The target is a TerB family tellurite resistance protein from Myxococcales, possibly one domain of it, and the binder is a nanobody; residues are numbered sequentially along each chain shown.

Target sequence: MSNDNSLVDALAFLYVTFGQATDGTLTADEMRTLAEKLGKRAPELSLEQLGQVLRSTVTAYKGVGSREEKIERAQQHAAVLRDSVDEGMRQAIINDLSAIAAADGEVSDQEQAFIARTAQTLGVALPS
Starting nanobody: QVQLVESGGGSAQPGGSLRLSCAVSGSSFSTYVMGWFRQAPGKQRELVARIRIGTGTTNYADSVKGRFTISRDNGWNTVYLQSNSLKPEDSAVYYCNVAVLRLEDFGPYDYWGQGTQVTVSS

Backbone model:
Amino acid sequence: MSNDNSLVDALAFLYVTFGQATDGTLTADEMRTLAEKLGKRAPELSLEQLGQVLRSTVTAYKGVGSREEKIERAQQHAAVLRDSVDEGMRQAIINDLSAIAAADGEVSDQEQAFIARTAQTLGVALPS
Amino acid sequence: QVQLVESGGGSAQPGGSLRLSCAVSGSSFSTYVMGWFRQAPGKQRELVARIRIGTGTTNYADSVKGRFTISRDNGWNTVYLQSNSLKPEDSAVYYCNVAVLRLEDFGPYDYWGQGTQVTVSS
């Protein structure tokens, strides 16, 4: 399993894209959940390091052009994760996206579609 | 922007209990670490207990292990310190501390409460 900064960067981009591209902006509840899940996946990071990953991720995300390009870039990261981490971690990623979507209530059709596409890319089943 | 309000301090008898609370309010931030420090007169401020978001990992000072328990609400807006089996040596001003990421820049920031007095009579 890859445990370097590229893993955390891929997770961060995937999670930020999910929150920003599906319904426009991350809410405080979604951001709190996102930070919690990233911190859990990378327990060795200090608060400063986690903040730096998030800042660089948002910068990279804003530098990508259209919404469609952002989503495609996120799926490229998902494919790298598929090839880099075991099935348990791939399932955990889908569970994280579901938790982020649920943080402020209802899951939108766009959020559900993103989760479904990401599960297909990762080669894992959606939670029932 | 971030405000911390401690409550629950006061006087206790040896062997008694107090529950300290710290409410975190404000906008545009996400908490990462929440905890309690204390400072007795003439002494340096010391860590009592802290809890990390994500992992839920807790750390306690040796002097309070087994007697104090840190916890938080589901939204990470409030952190608690259940202080049991209190001793005169526990008398101090207790400070809430939170480390956050602000949503505007994801920069790390530390915030401290004003402090709440705990006095355990001899």
């Amino acid at each position: 399993m890859s445990n370097d900064n590229s893993l955390v960067d891929a997770l961060a981009f995937l999670y930020v894209t999910f929150g920003q591209a599906t319904d426009g902006t991350l809410t405080a509840d979604e951001m709190r959940t996102l930070a919690e899940k990233l911190g859990k996946r990378a327990p060795e990071l200090s608060l400063e390091q986690l903040g730096q990953v998030l800042r660089s991720t948002v910068t990279a995300y804003k530098g990508v052009g259209s919404r469609e390009e952002k989503i495609e870039r996120a799926q490229q990261h998902a494919a790298v994760l598929r090839d880099s981490v075991d099935e348990g971690m791939r399932q955990a990623i889908i569970n994280d996206l579901s938790a982020i979507a649920a943080a402020d209530g209802e899951v939108s059709d766009q959020e559900q579609a993103f989760i479904a596409r990401t599960a297909q890319t990762l080669g894992v089943a959606l939670p029932s | 922007q971030v405000q911390l309000v401690e409550s629950g301090g006061g006087s206790a008898q040896p062997g008694g209990s107090l529950r300290l609370s710290c409410a975190v309010s404000g906008s545009s931030f996400s908490t990462y670490v929440m905890g309690w420090f204390r400072q007795a007169p003439g002494k340096q401020r010391e860590l009592v207990a802290r809890i990390r978001i994500g992992t839920g990992t807790t750390n306690y000072a040796d002097s309070v292990k087994g007697r104090f328990t840190i916890s938080r609400d589901n939204g990470w807006n409030t952190v608690y310190l259940q202080s049991n089996s209190l001793k005169p040596e526990d008398s101090a001003v207790y400070y809430c501390n939170v480390a956050v990421l602000r949503l505007e820049d994801f920069g790390p920031y530390d915030y401290w409460g004003q402090g709440t007095q705990v006095t355990v009579s001899s």

The structures and the effects on binding described here are all computed, plausible estimates from a structure prediction model that nobody has checked at the bench.

Round 1 made one edit to the starting design, R52V in CDR2. The result was a predicted loss, so the starting design stayed the current lead. R52's side chain had hydrogen-bonded to the backbone of the target's P43 and L45 and rested against P43. Valine's side chain cannot hydrogen-bond, which probably accounts for the drop, though the variant's own pose was too uncertain to read.

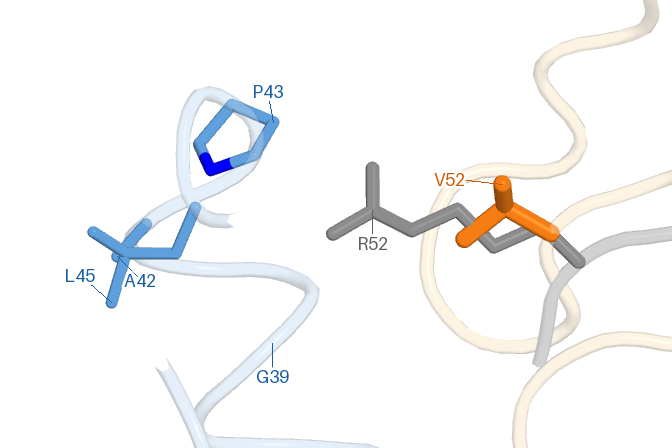
R52V in close-up, with the old side chain gray, the new one orange and target residues G39, A42, P43 and L45 blue. Dashes in these pictures mark polar contacts in a single prediction; the text counts only contacts that most of the models share.

Round 2 paired S30E in CDR1 with F106M in CDR3. It brought a large predicted loss, and the lead was unchanged. S30 had only grazed the target's R32 and A35, whereas F106 sat against M31, G51, L54, R55 and V58, with its backbone hydrogen-bonded to R55. Methionine is greasy but has no aromatic ring, which may matter here. With no reliable pose for the variant, the loss can't be divided between the two edits.

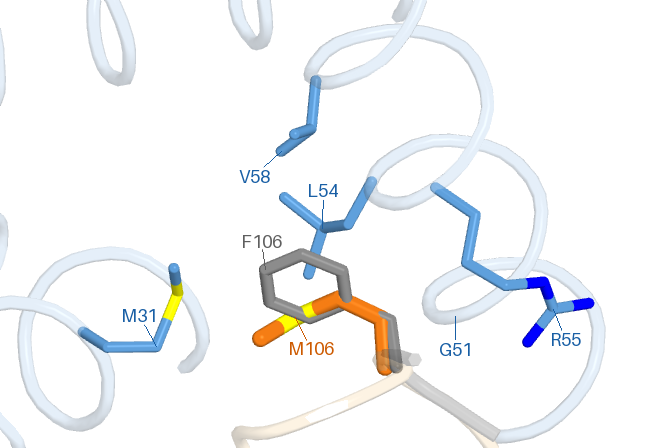
F106M beside target residues M31, G51, L54, R55 and V58.

Round 3 returned to the same CDR3 position with a single edit, F106W. A large predicted gain followed, and W106 was carried forward in the new current lead. Tryptophan kept the backbone hydrogen bond to the target's R55 and the contacts with M31 and L54. It picked up A35 but no longer packed against G51, R55 or V58. The list of contacts is therefore no longer than before; the likelier benefit is tryptophan's larger aromatic surface against a mostly greasy patch.

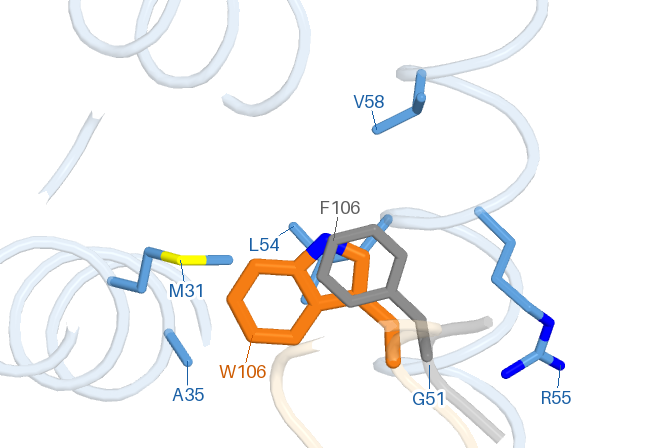
F106W beside target residues M31, A35, G51, L54, R55 and V58.

Round 4 combined S27W in CDR1 with W106F in CDR3. This was a large predicted loss, and the lead kept S27 and W106. F106 regained its earlier neighbors, but W27 found no lasting contact on the target. Elsewhere, F29's backbone bond to the target's R32, Y32's side-chain bond to the backbone of L45, and P108's contact with L47 all disappeared. Undoing the round 3 edit could explain the drop by itself, so S27W's own effect remains unknown.

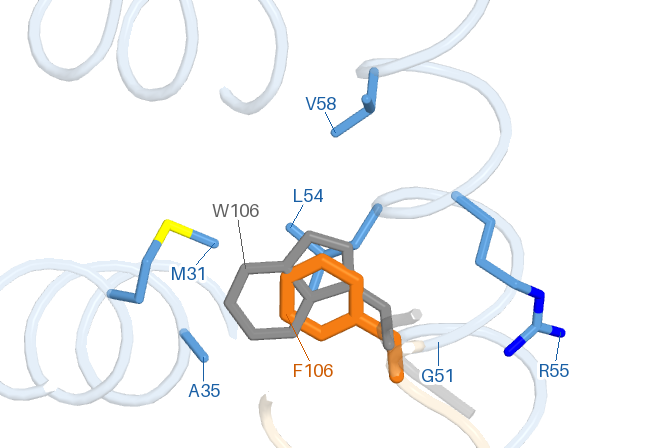
W106F beside target residues M31, A35, G51, L54, R55 and V58.

Round 5 tried S30F in CDR1 together with Y109A in CDR3. The pair gave a predicted gain, and both edits entered the current lead. S30 had touched only R32 on the target; F30 covered R32, A35 and E36. At 109, tyrosine and alanine alike merely brushed L47, while neighboring P108 lost its contact with E48. Phenylalanine's larger surface is the more visible change, but Y109A was never tested apart from it.

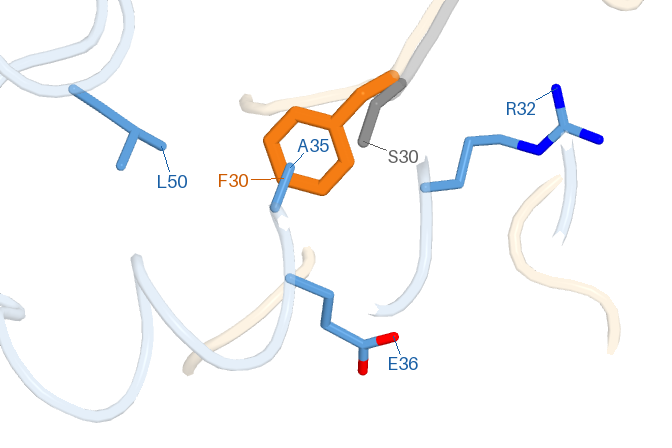
S30F beside target residues R32, A35, E36 and L50.

Round 6 made one edit, T57I in CDR2. There was no predicted change, and the lead kept T57. Neither side chain held a steady contact with the target, which fits the flat result: swapping a polar side chain for a greasy one matters little where nothing is touched.

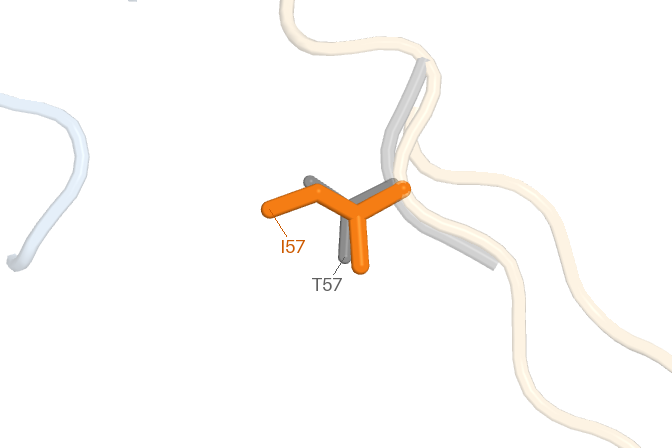
T57I in CDR2, with no target residue close enough to be drawn.

Round 7 joined S28R in CDR1 to L101V in CDR3. The outcome was a large predicted loss, leaving the lead as it was. S28 had lightly touched the target's R32, so arginine there would set two positive charges near each other. L101 had packed against L47, L50 and G51, and valine is shorter. Either edit could have hurt, and the variant had no trustworthy pose to help decide.

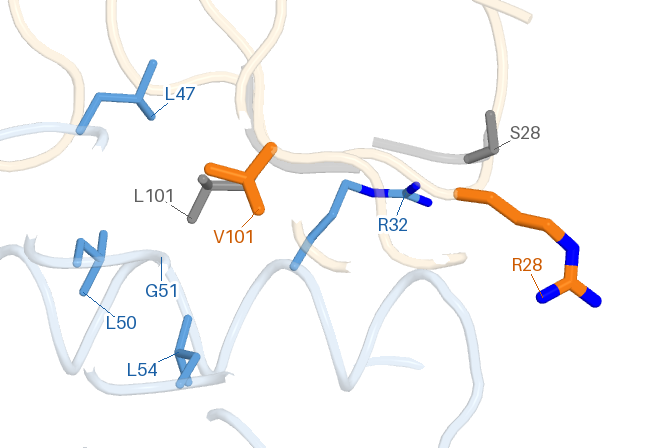
S28R and L101V, laid onto the earlier design's pose, near target residues R32, L47, L50, G51 and L54.

Round 8 put R52T in CDR2 alongside L103M in CDR3. Again the prediction was a large loss, and neither edit was kept. In the lead, R52's side chain bonded to the backbone of the target's G39 and P43 and rested on P43, while L103 packed against A28, M31 and R32. Threonine is shorter and uncharged, so it may not replace arginine's reach. The new pose was unreliable, and L103M's share can't be separated.

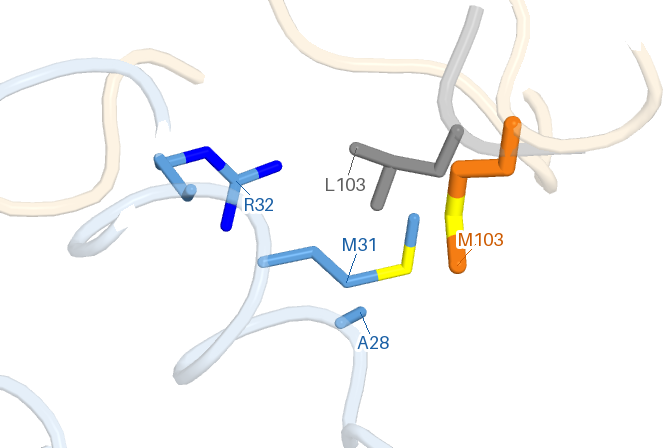
L103M beside target residues A28, M31 and R32.

Round 9 tested L101V in CDR3 by itself. A large predicted loss resulted, and L101 stayed. This isolates the edit from S28R: shortening L101 was enough to do serious predicted damage. The leucine had filled space against the target's L47, L50 and G51, and valine's smaller side chain presumably fills it less well, although its pose could not be read with confidence.

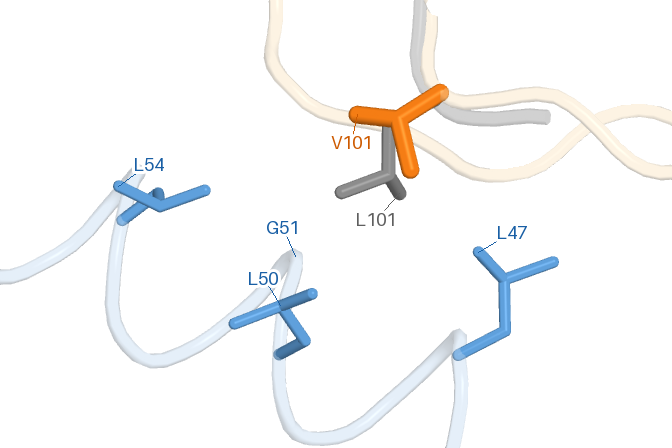
L101V, laid onto the earlier design's pose, near target residues L47, L50, G51 and L54.

Round 10 changed two CDR1 residues, F29G and Y32F. Together they made no predicted difference, and the lead was retained. F32 still packed against the target's S46, L47 and L50, but without tyrosine's hydroxyl it lost the side-chain bond to the backbone of L45. Meanwhile G29's backbone gained a hydrogen bond to R32, and T55 gained contact with P43. These gains may have offset the lost bond, but the two edits were not separated.

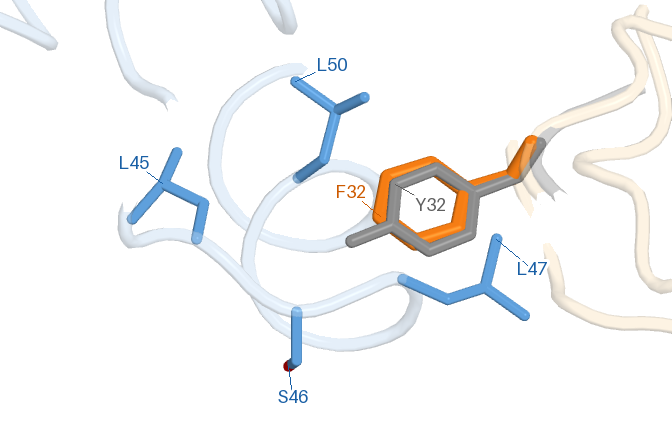
Y32F beside target residues L45, S46, L47 and L50.

Round 11 paired T55Y in CDR2 with L103V in CDR3. It ended in a large predicted loss, and the lead did not move. T55 had just touched the target's P43, whereas L103 packed on A28, M31 and R32. Valine's smaller greasy surface could weaken that packing, but tyrosine's added bulk at 55 is also a possible culprit. No dependable pose was available to choose between them.

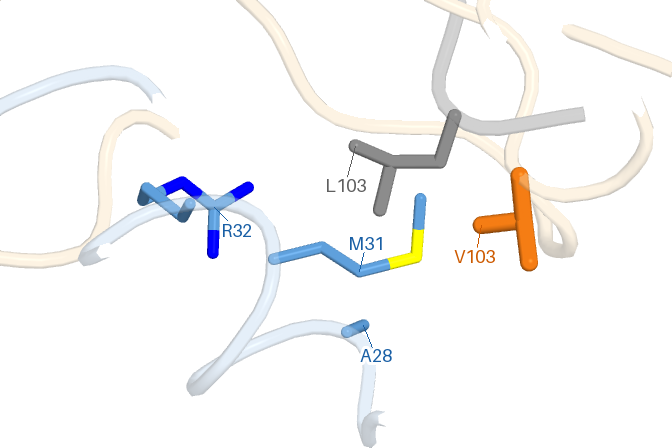
L103V beside target residues A28, M31 and R32.

Round 12 made two CDR3 edits, D105R and P108S. Here too the loss was predicted to be large, and both were dropped. D105 had lain near the target's R55, and P108 had packed on L47. Reversing the charge at 105 would place arginine near arginine, a likely source of repulsion, but losing proline's greasy surface may also have contributed. The variant's pose was not clear enough to tell.

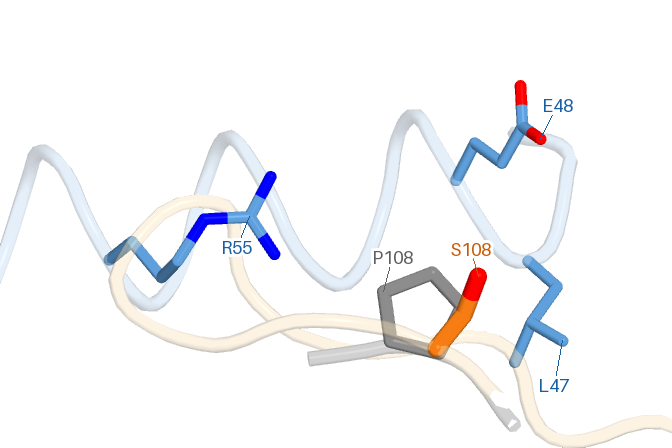
P108S, laid onto the earlier design's pose, near target residues L47, E48 and R55.

Round 13 made W106F alone. It was a predicted loss, so W106 remained in the lead. Phenylalanine kept the backbone bond to the target's R55 and still packed on M31 and L54; it gained G51 and R55 but gave up A35. As in round 3, counting neighbors would not reveal the preference. The smaller aromatic surface is a reasonable explanation, now with F30 and A109 in place.

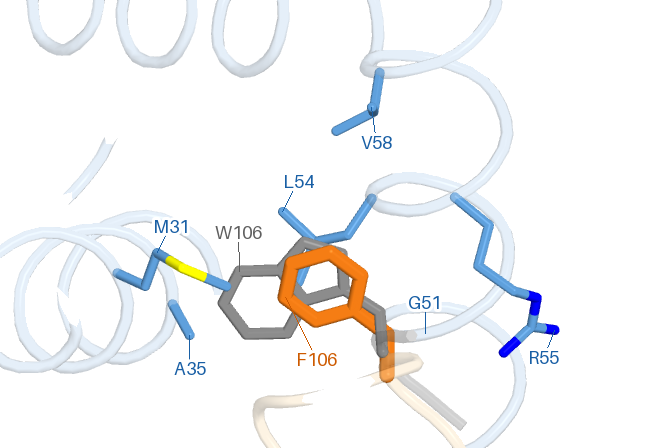
W106F in the later lead, beside target residues M31, A35, G51, L54, R55 and V58.

Round 14 combined V100T with W106L, both in CDR3. The pair produced a large predicted loss, and the lead stood. L106 kept the backbone bond to the target's R55 and packed on M31, L54 and R55, but not A35. T100 lost V100's faint touch on L47. Farther away, S27's backbone bond to R32, F30's contact with E36 and L101's contact with L50 also went, while T55 gained P43. Leucine offers no aromatic surface, though V100T may share the blame.

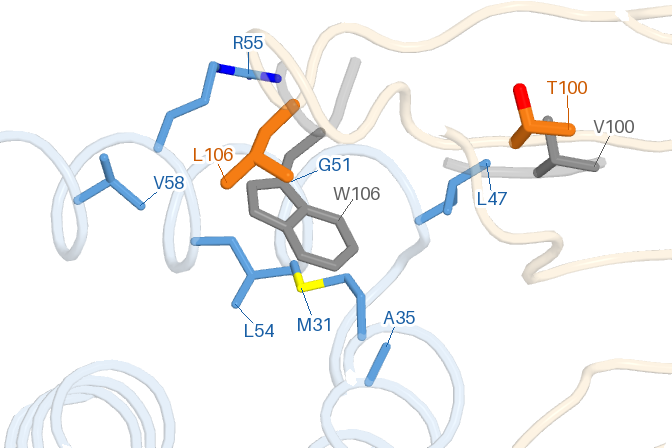
V100T and W106L near target residues M31, A35, L47, G51, L54, R55 and V58.

Round 15 paired I53S in CDR2 with G107E in CDR3. This gave a predicted gain, and both edits joined the current lead. Neither isoleucine nor serine at 53 held a steady contact in these poses. At 107, glycine had only skimmed the target's R55, whereas glutamate packed on it and formed a salt bridge. Opposite charges make G107E the likelier contributor, but I53S was not tested separately.

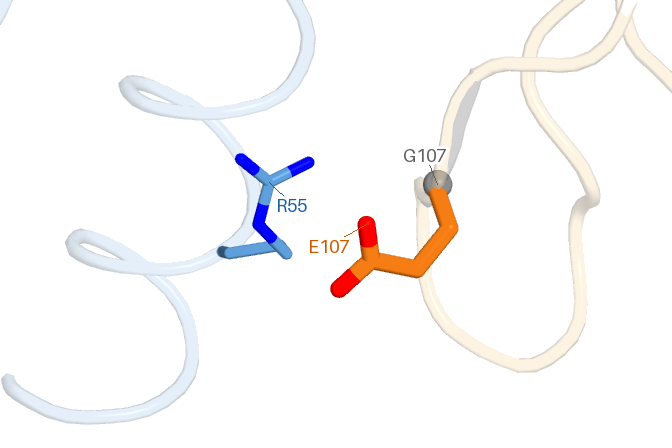
G107E beside target residue R55.

Round 16 combined W106L with E107G, both in CDR3. The result was a predicted loss, and the lead kept W106 and E107. L106 retained its backbone bond to the target's R55 but lost contact with A35, while G107 gave up the salt bridge and returned to a passing touch on R55. Lost aromatic surface and lost charge pairing are both plausible causes, and this pair cannot rank them.

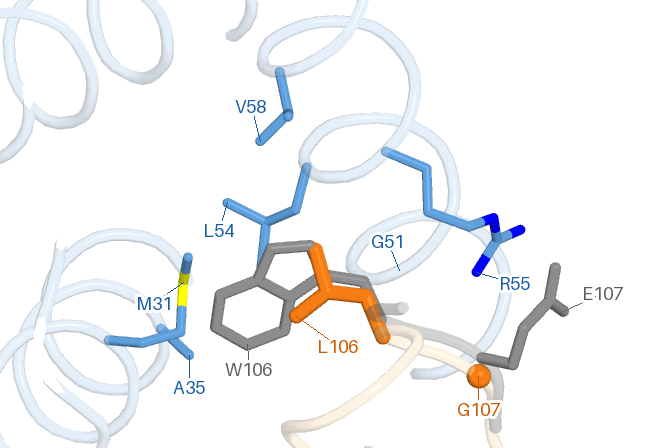
W106L and E107G near target residues M31, A35, G51, L54, R55 and V58.

The overall best is the round 15 design, which carries S30F, I53S, F106W, G107E and Y109A and shows a large predicted gain over the start.

Final nanobody: QVQLVESGGGSAQPGGSLRLSCAVSGSSFFTYVMGWFRQAPGKQRELVARIRSGTGTTNYADSVKGRFTISRDNGWNTVYLQSNSLKPEDSAVYYCNVAVLRLEDWEPADYWGQGTQVTVSS

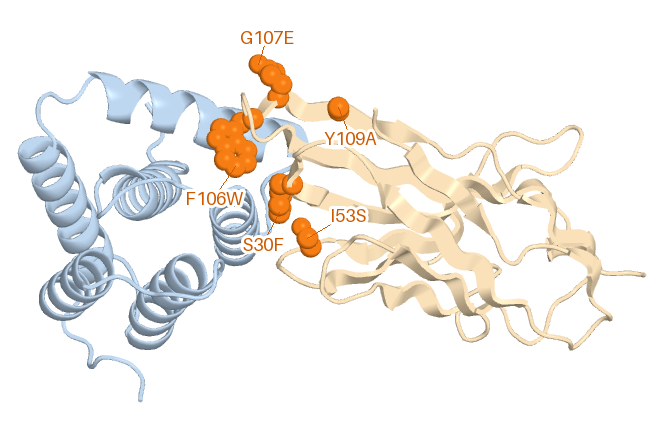
The whole final complex, with the target pale blue, the nanobody pale orange and the side chains that differ from the start shown as orange spheres.

For this target, the predictions favor a greasy CDR3 core flanked by a few polar contacts. Position 106 matters most clearly: it wants tryptophan against the target's M31, A35 and L54. Phenylalanine alone was predicted to be worse, and methionine and leucine fared poorly in pairs. Position 101 wants leucine against L47, L50 and G51, since valine alone brought a large predicted loss. Leucine at 103 and proline at 108 look worth keeping, but their replacements were tested only alongside other edits.

Around that core, R52 appears useful for its side-chain bonds to the target's backbone; valine alone was predicted to be worse. Position 32 should stay aromatic to cover S46, L47 and L50, and the hydroxyl may be dispensable, given the neutral result with F29G. Phenylalanine at 30 and glutamate at 107, which pairs with the target's R55, are promising, though each arrived with a second edit. Position 57 seems free to vary, at least to isoleucine.

The predictions advise against trimming the greasy CDR3 side chains. They also suggest caution about adding positive charge near the target's R32 or R55, although S28R and D105R were never tried alone. Nor is a longer contact list a reliable guide: at 106, the better residue did not touch more of the target.